Client: The target is periplasmic protein TonB from Sphingomonadaceae.

Target sequence: MQLVERTIVPIPPVSVPLPRVTPTPTHPAPTEPETAAPETMPAPSAPQVASHGADSWEGRVLAALNKHRQYPRAAMARGQQGAPWIRFVMDREGKVLSSRLERSSGFPDLDREAVALAKRASPLPKPPNDKLGETLELVVPVEFFLTR

Starting binder: EYYIFIFGPLSPSDSPRERRRRARAYRRELRELYRELGVEGGEEILREGLRALDAADPSDYFALFDIFREYRRRLYRLYARARR

Backbone model:
């Protein structure tokens, strides 16, 4: 049986309310976000933890998973956020043989979606020859994050 | 608006060298996010996040991710408030 306790890391307290810096002039003029906010809002880059670079097999696996990502509708409606971790096994052909929850987010809908993601993305990019084994086991955090 | 972030896969057999490389990658990703968002006040969040990542045990990948996630969330929250 493996112990999965982790050390409590001191994290600074939650932020205080945002101070207003130039509030008054923007109030009288109806400020529309007509600056094409949908097309000019930079989607923040999905972080890639590149142990081996963006062109690596790991990077291609990440890209394949990202193509199939979706936020469960009920979880989004309830404002649920979290980062379930999944552990999945794939074969040399890229087929996902199993996917299971490694660490719960605390929300079943997010957990189920994360587990389903690996299966839905199958087949994944084939492992290169320098990744040994008839199967490969991977552990992936899948974060669900709402900005509003 | 919502985002789903899928972080790079980890091998359970990672060497100490690979663990250190991963820890450095978290720092790089947090810096890149700060620069991309360009939000006032974000430098302090970045510095605190980098210190927390430096203090964490590189072999504890849950802790490294949890720290990275917390400070990334703070950057996004500050960014969202600045755009109201």
């Amino acid at each position: 049986m493996q112990l999965v306790e982790r050390t409590i890391v001191p994290i600074p307290p939650v932020s205080v309310p945002l101070p207003r810096v130039t509030p008054t002039p923007t109030h009288p003029a109806p400020t529309e976000p007509e600056t094409a906010a949908p097309e000019t809002m930079p989607a923040p880059s999905a972080p890639q933890v590149a142990s081996h670079g963006a062109d690596s097999w790991e990077g291609r696996v990440l890209a394949a998973l990202n193509k199939h990502r979706q936020y469960p509708r009920a979880a989004m409606a309830r404002g649920q956020q979290g980062a379930p971790w999944i552990r999945f096994v794939m074969d040399r052909e890229g087929k996902v043989l199993s996917s299971r929850l490694e660490r719960s987010s605390g929300f079943p809908d997010l957990d189920r979606e994360a587990v389903a993601l690996a299966k839905r993305a199958s087949p994944l990019p084939k492992p290169p020859n320098d990744k040994l084994g008839e199967t490969l086991e991977l552990v992936v955090p899948v974060e669900f994050f709402l900005t509003r | 608006e919502y985002y789903i972030f899928i972080f790079g896969p980890l091998s359970p057999s990672d060497s100490p060298r690979e663990r250190r490389r991963r820890a450095r990658a978290y720092r790089r990703e947090l810096r890149e996010l700060y620069r991309e968002l360009g939000v006032e006040g974000g430098e302090e969040i970045l510095r605190e996040g980098l210190r927390a990542l430096d203090a964490a045990d590189p072999s504890d990948y849950f802790a490294l991710f949890d720290i990275f996630r917390e400070y990334r969330r703070r950057l996004y929250r500050l960014y969202a408030r600045a755009r109201r």

Consultant: All the structures and outcomes we discuss are computed predictions, and none has been confirmed by experiment.

Client: If we swap in E18Y, does the binder hold onto the target any differently?

Consultant: Yes, its predicted hold weakens, so we keep the starting design. Position 18, in the binder's first helix, makes no steady target contact as glutamate or tyrosine. The pose shifts and binder Arg21 leaves target Ser51, which suggests an indirect effect.

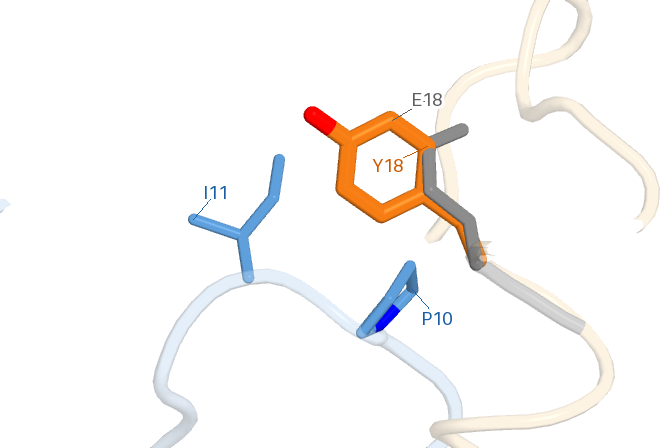
E18Y near target Pro10 and Ile11, with the old side chain gray, the new one orange and target residues blue. Each close-up shows one of several predicted models, with close polar atoms joined by dashes; a bond that most other predictions lack is treated as absent in the text.

Client: How would you characterise the impact of R84G on the bound state?

Consultant: The modelled bound state is about as stable as before, and we leave this replacement aside. Neither residue at the binder's very end stays in touch with the target, so there is probably little to lose.

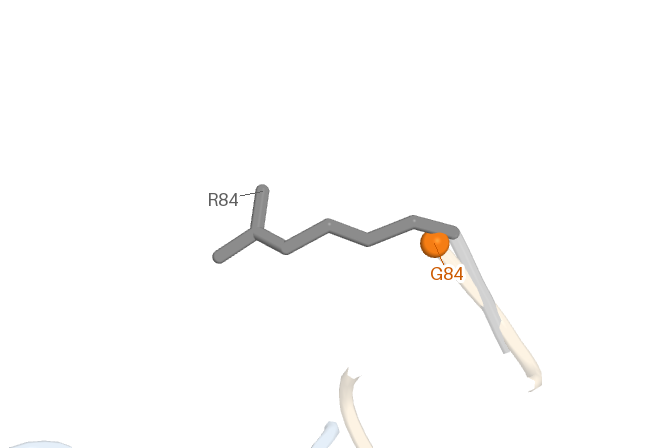
R84G, with no target residue close enough to draw.

Client: Would the binder bind better or worse after E1Q/E36R?

Consultant: Better, by prediction, and this becomes the best design so far. At the binder's tip, Glu1 only grazes target Thr147 and Arg148, whereas Gln1 forms a backbone hydrogen bond with Thr147. In the first helix, Glu36 has no steady partner, but the longer Arg36 donates a hydrogen bond to the backbone of target Ala43. Either could help, and since they arrive together, neither gets sole credit.

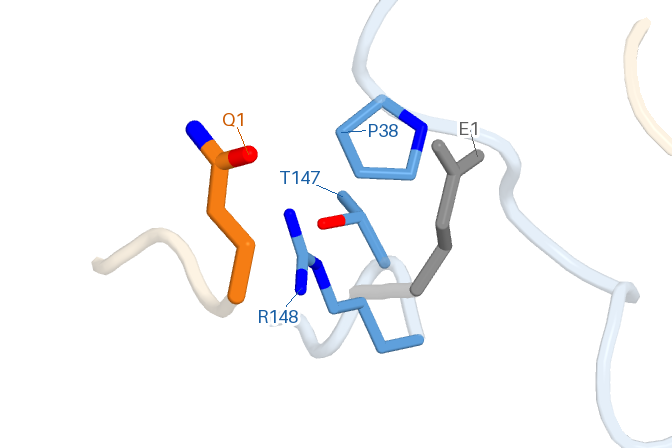
E1Q with target Pro38, Thr147 and Arg148.

Client: Would the A63K variant bind less well than the best design so far?

Consultant: No, it is expected to bind about as well, and is not carried forward. Position 63 is in the binder's third helix, but neither alanine nor lysine engages the target there, which probably explains the tolerance.

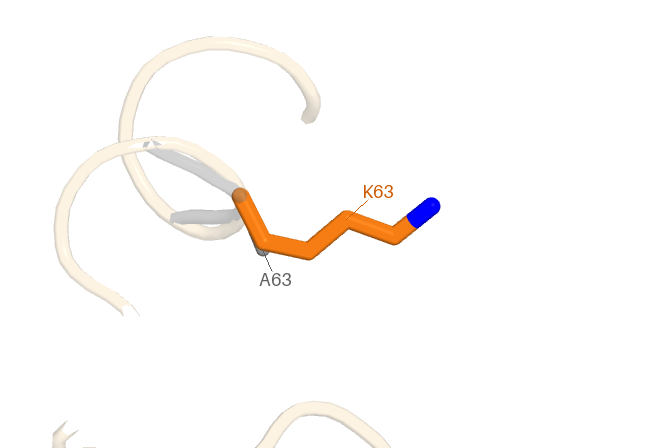
A63K, with no target residue within drawing range.

Client: Is F65L an upgrade?

Consultant: No, it is a large predicted downgrade, so phenylalanine stays. From the third helix, binder Phe65 rests against target Ala83, Trp85 and Pro141. Leucine reaches only the last two, and other contacts go, including binder Ile6 with target Leu62. I infer that a broad aromatic ring covers this nonpolar patch in a way a smaller, branched side chain cannot.

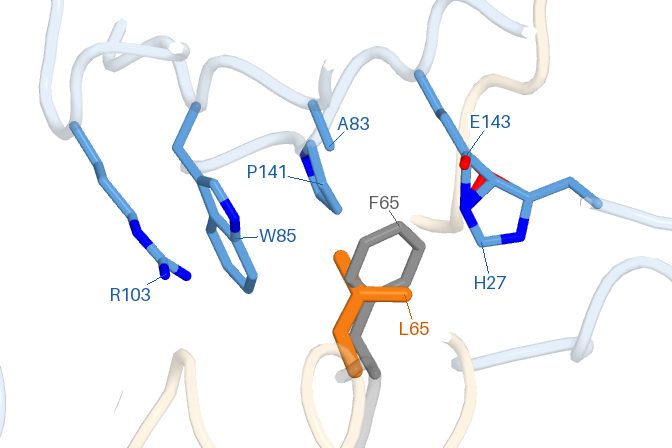
F65L with target Ala83, Trp85, Pro141 and Glu143.

Client: Does R69D change the binder's grip?

Consultant: Yes, the modelled grip loosens, and we keep arginine. Binder Arg69, also in the third helix, lies against target Gly82 and Ala83 and forms a salt bridge with Glu143. Aspartate gives all that up and puts a negative charge near Glu143, probably turning attraction into repulsion.

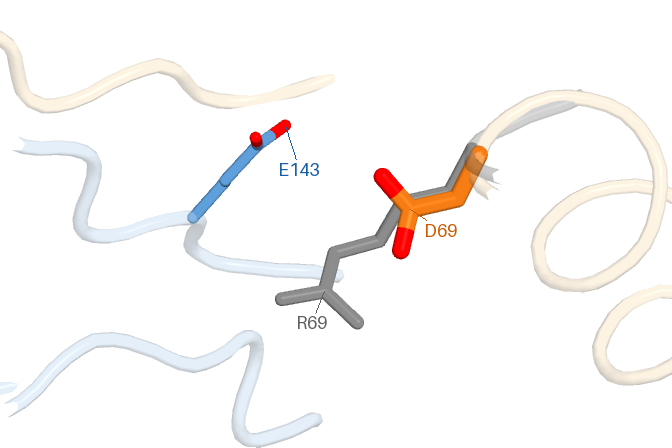
R69D beside target Glu143.

Client: What does Y26I do to the bound state?

Consultant: It is predicted to destabilise it, so tyrosine stays. In the current design, this first-helix position has no steady target contact with either residue. Yet the pose moves, separating binder Ile4 from target Tyr71 and binder Phe5 from target Phe145. Perhaps tyrosine supports the binder's own fold, but local contacts do not settle the cause.

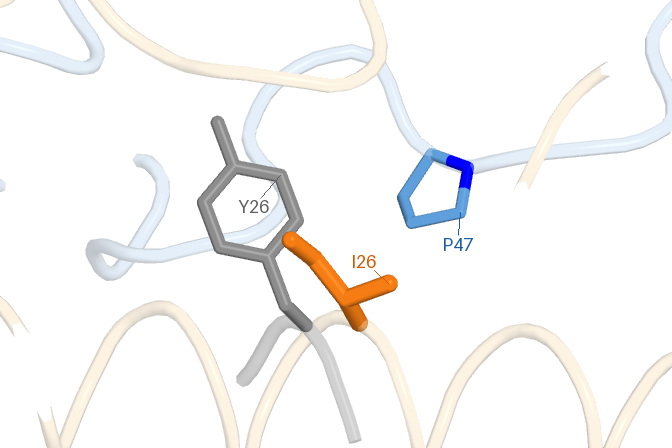
Y26I near target Pro47.

Client: In the next round, is binding better or worse with L10F?

Consultant: Better, as modelled, so L10F joins E1Q/E36R in the best design so far. In the loop after the binder's first strand, Leu10 touches target Trp85 and Val139. Phenylalanine keeps the backbone hydrogen bond to Val139, while its ring lies against Trp85 and Pro141. A flat aromatic face plausibly suits those two rings. Binder Pro12 also gains target Arg87 and binder Arg83 gains target Met41, although binder Phe65 leaves target Ala83.

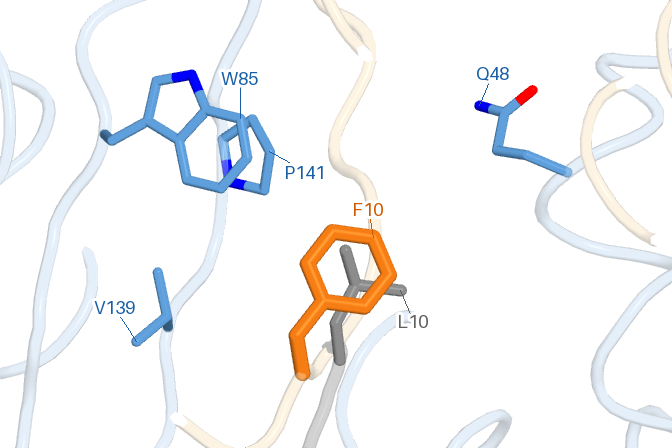
L10F with target Trp85, Val139 and Pro141.

Client: Would R19A bind less well than that design?

Consultant: Yes, less well in the prediction, and we drop it. Neither arginine nor alanine at this first-helix position contacts the target steadily. The shifted pose loses the new contacts with target Arg87 and Met41, but nothing at position 19 explains why.

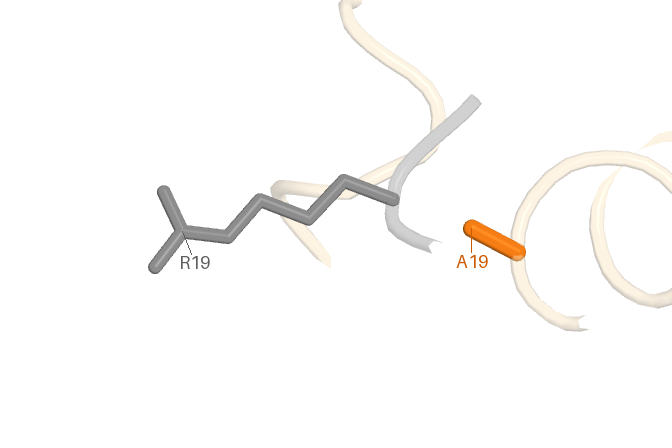
R19A, with no target residue near enough to show.

Client: Does F62L count as an upgrade?

Consultant: It is more of a predicted sidegrade, so we stay with phenylalanine. Binder Phe62, in the third helix, touches target Trp85, Glu102 and Arg103, while leucine keeps only Trp85. Nonpolar contact with the tryptophan may be enough here. The same replacement is very costly at binder position 65, so neighbours on one patch can have different needs.

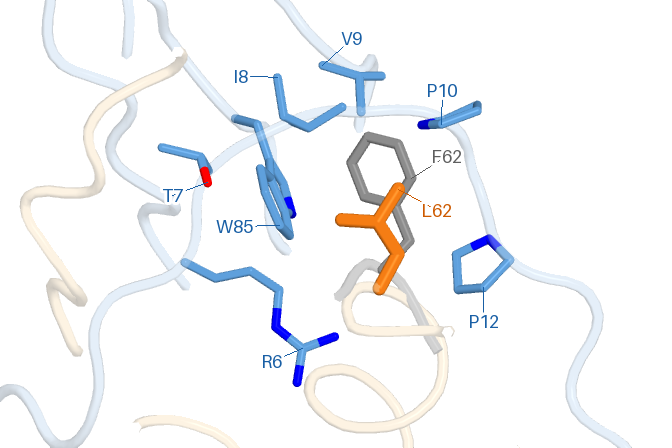
F62L with target Trp85 and the stretch from Arg6 to Pro10.

Client: With Y3F swapped in, does the binder hold on any differently?

Consultant: Yes, it is expected to hold less firmly, so we keep tyrosine. In the binder's first strand, both rings touch target Pro44, Phe145 and Thr147, and both residues make a backbone hydrogen bond with Phe145. Only a hydroxyl is removed, and these unchanged contacts do not account for the loss.

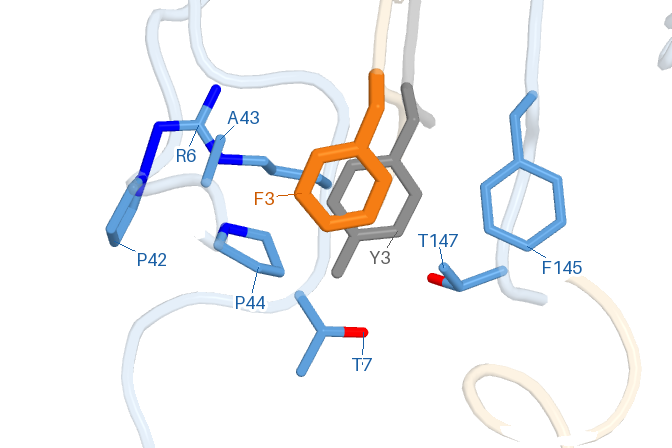
Y3F with target Pro44, Phe145 and Thr147.

Client: How would you describe the bound state with Y3E?

Consultant: It is destabilised in the model, and tyrosine stays again. Glutamate retains the backbone bond and touches target Pro44, but its side chain no longer lies against Phe145 or Thr147. A charged group probably suits this largely nonpolar surface poorly. Since phenylalanine also falls short, the position seems to prefer the whole tyrosine side chain.

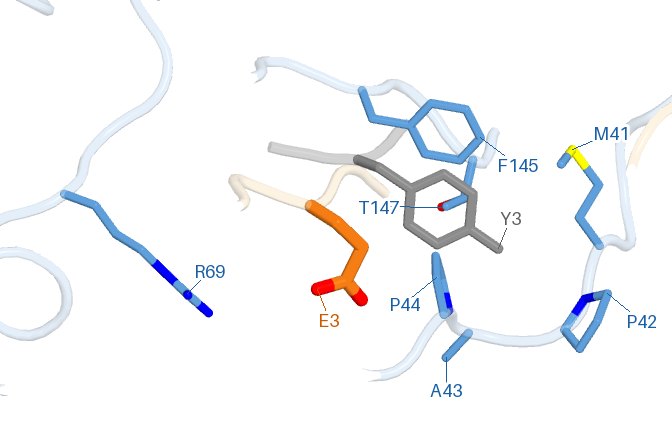
Y3E with target Pro44, Phe145 and Thr147.

Client: After R73P, would the binder bind better or worse?

Consultant: Far worse, by prediction, so the replacement is discarded. From the third helix, binder Arg73 forms a salt bridge with target Glu143, hydrogen bonds to Gln81 and leans on Phe145. Proline keeps none of these. It also lacks the backbone hydrogen a helix needs, so distortion may add to the damage, consistent with binder Tyr76 leaving target Phe145 too.

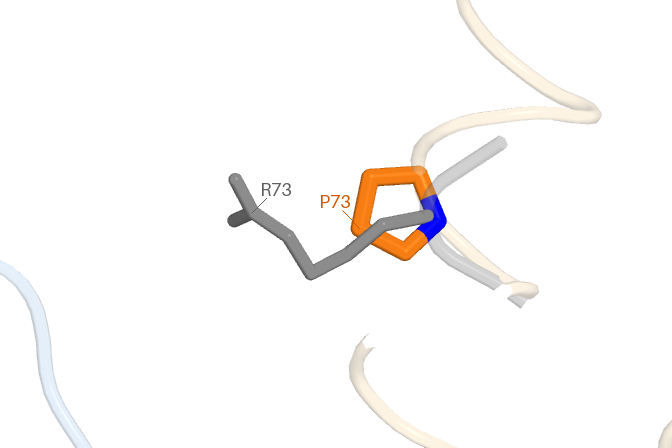
R73P, with no target residue close enough to appear.

Client: Would P9E/E32R bind less well than the best design so far?

Consultant: Yes, predicted binding is weaker, and neither replacement is kept. Binder Pro9, in the loop, nestles against target Glu58, Leu62 and Leu138. Glutamate loses both leucines and retains only Glu58, a like charge. In the first helix, binder Glu32 touches target Pro47, while Arg32 has no steady partner. The binder's Phe7 also loses its backbone bond to target Pro141. We cannot divide the blame between the two replacements.

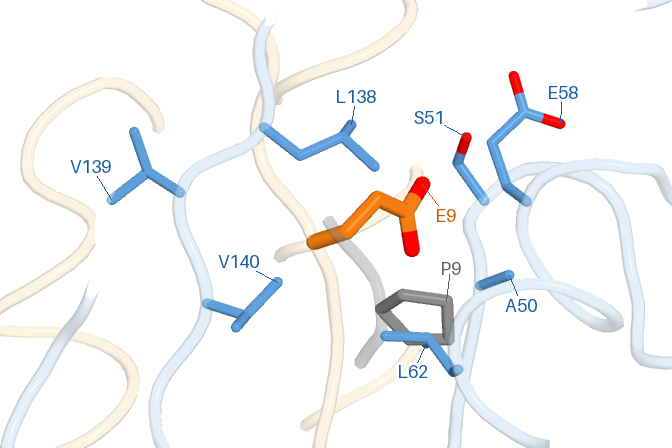
P9E with target Glu58, Leu62 and Leu138.

Client: Would you call P9E/R73Q an upgrade?

Consultant: No, it is a computed downgrade, and we pass over it. Here the binder's loop slips along the target: Glu9 takes over the contact with target Trp85 and the backbone bond to Val139, while binder Phe10 moves to target Glu58 and Leu62. Binder Gln73 still hydrogen bonds to target Glu143 and touches Phe145, but loses the salt bridge and the bond to Gln81. Both P9E rounds suggest that rigid proline helps seat the loop, though neither isolates it.

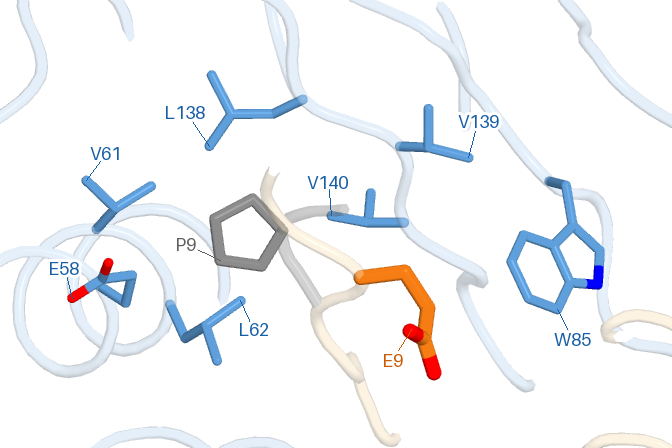
P9E with target Glu58, Leu62, Trp85 and Val139.

Client: Does the binder's hold change with F7A?

Consultant: Yes, the predicted hold weakens, so Phe7 remains. Just beyond the binder's first strand, both residues touch target Pro141 and form a backbone hydrogen bond with it. Alanine offers much less surface, however, and binder Phe5 leaves target Phe145. The ring may help position this segment.

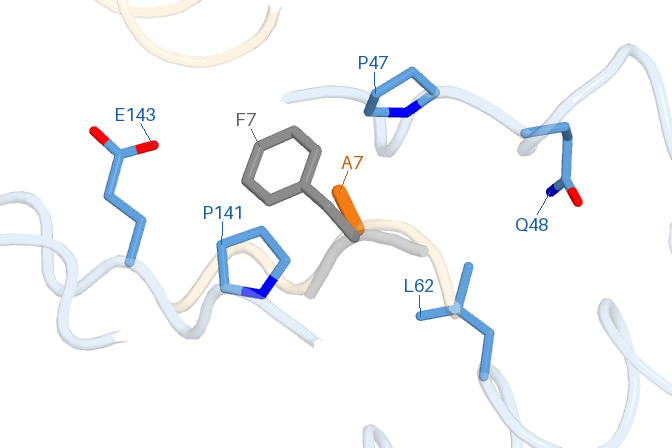
F7A with target Pro47, Pro141 and Glu143.

Client: What effect does A80V have on the bound state?

Consultant: It destabilises the modelled complex, so we retain alanine. Late in the third helix, binder Ala80 has no steady target contact, and valine merely brushes target Thr147. Binder Arg83 loses target Met41, but that also happens with the tolerated F62L. Valine's poorer fit to helices could matter, though the contacts give no clear reason.

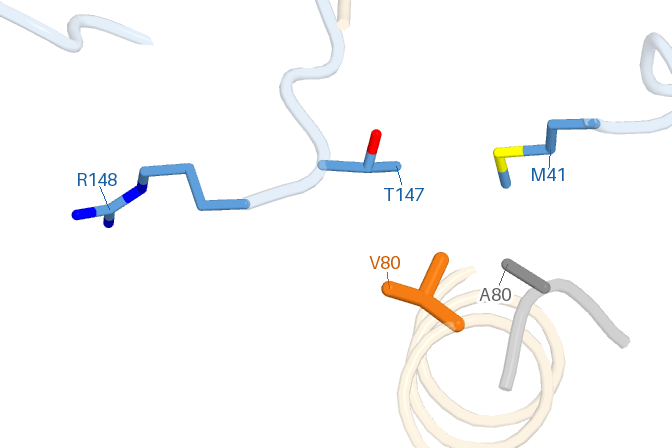
A80V with target Met41, Thr147 and Arg148.

Client: Is binding better or worse after I6M?

Consultant: Worse, according to the prediction, so isoleucine stays. In the first strand, binder Ile6 sits against target Leu65 and Asn66. Methionine keeps both, reaches target Leu117, Val140 and Val142, and forms backbone bonds with Pro47 and Val49. But binder Phe7 loses its backbone bond to target Pro141, and binder Arg73 leaves target Phe145. Branched isoleucine favors a strand and may preserve the pairing better, so extra contacts need not mean a better design.

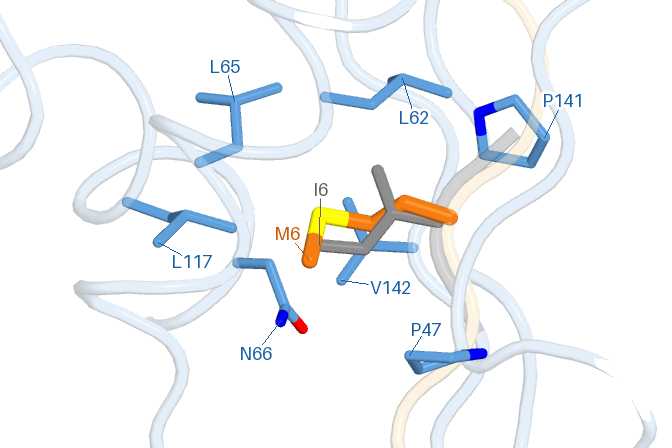
I6M with target Leu65, Asn66, Leu117 and Val142.

Client: Which design comes out best overall?

Consultant: The one carrying E1Q/L10F/E36R. It is predicted to bind far better than the starting design, with a confidently modelled interface.

Final binder: QYYIFIFGPFSPSDSPRERRRRARAYRRELRELYRRLGVEGGEEILREGLRALDAADPSDYFALFDIFREYRRRLYRLYARARR

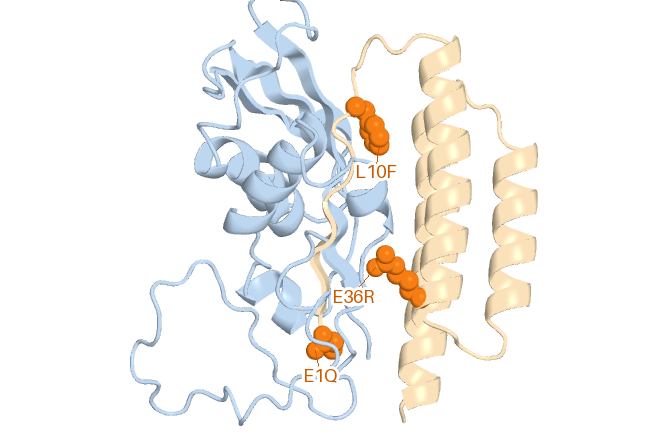
The whole final complex, with the target pale blue, the binder pale orange and side chains that differ from the start as orange spheres.

Client: So what does this target want from a binder?

Consultant: The predictions favor an extended segment running alongside the target's strand, with binder residues 1, 3, 5, 7 and 10 making backbone hydrogen bonds to target Thr147, Phe145, Glu143, Pro141 and Val139 respectively. Along it, they prefer tyrosine at 3, isoleucine at 6, phenylalanine at 7 and probably proline at 9. Gln1 and Arg36 are favored as a pair, with Arg36 bonding to target Ser45 in the final model.

Target Trp85 and Pro141 appear to want aromatic rings from binder positions 10 and 65, while leucine suffices at 62. Target Glu143 is best met by positive charge, supplied by binder Arg69, Arg72 and Arg73, although position 72 is untested.

The predictions argue against negative charge near target Glu143, proline within the binder's third helix, a smaller side chain at 65 and replacements that disturb the strand pairing. Positions without steady target contact also need care: the replacements at binder positions 63 and 84 are tolerated, but those at 18, 19, 26 and 80 all weaken predicted binding.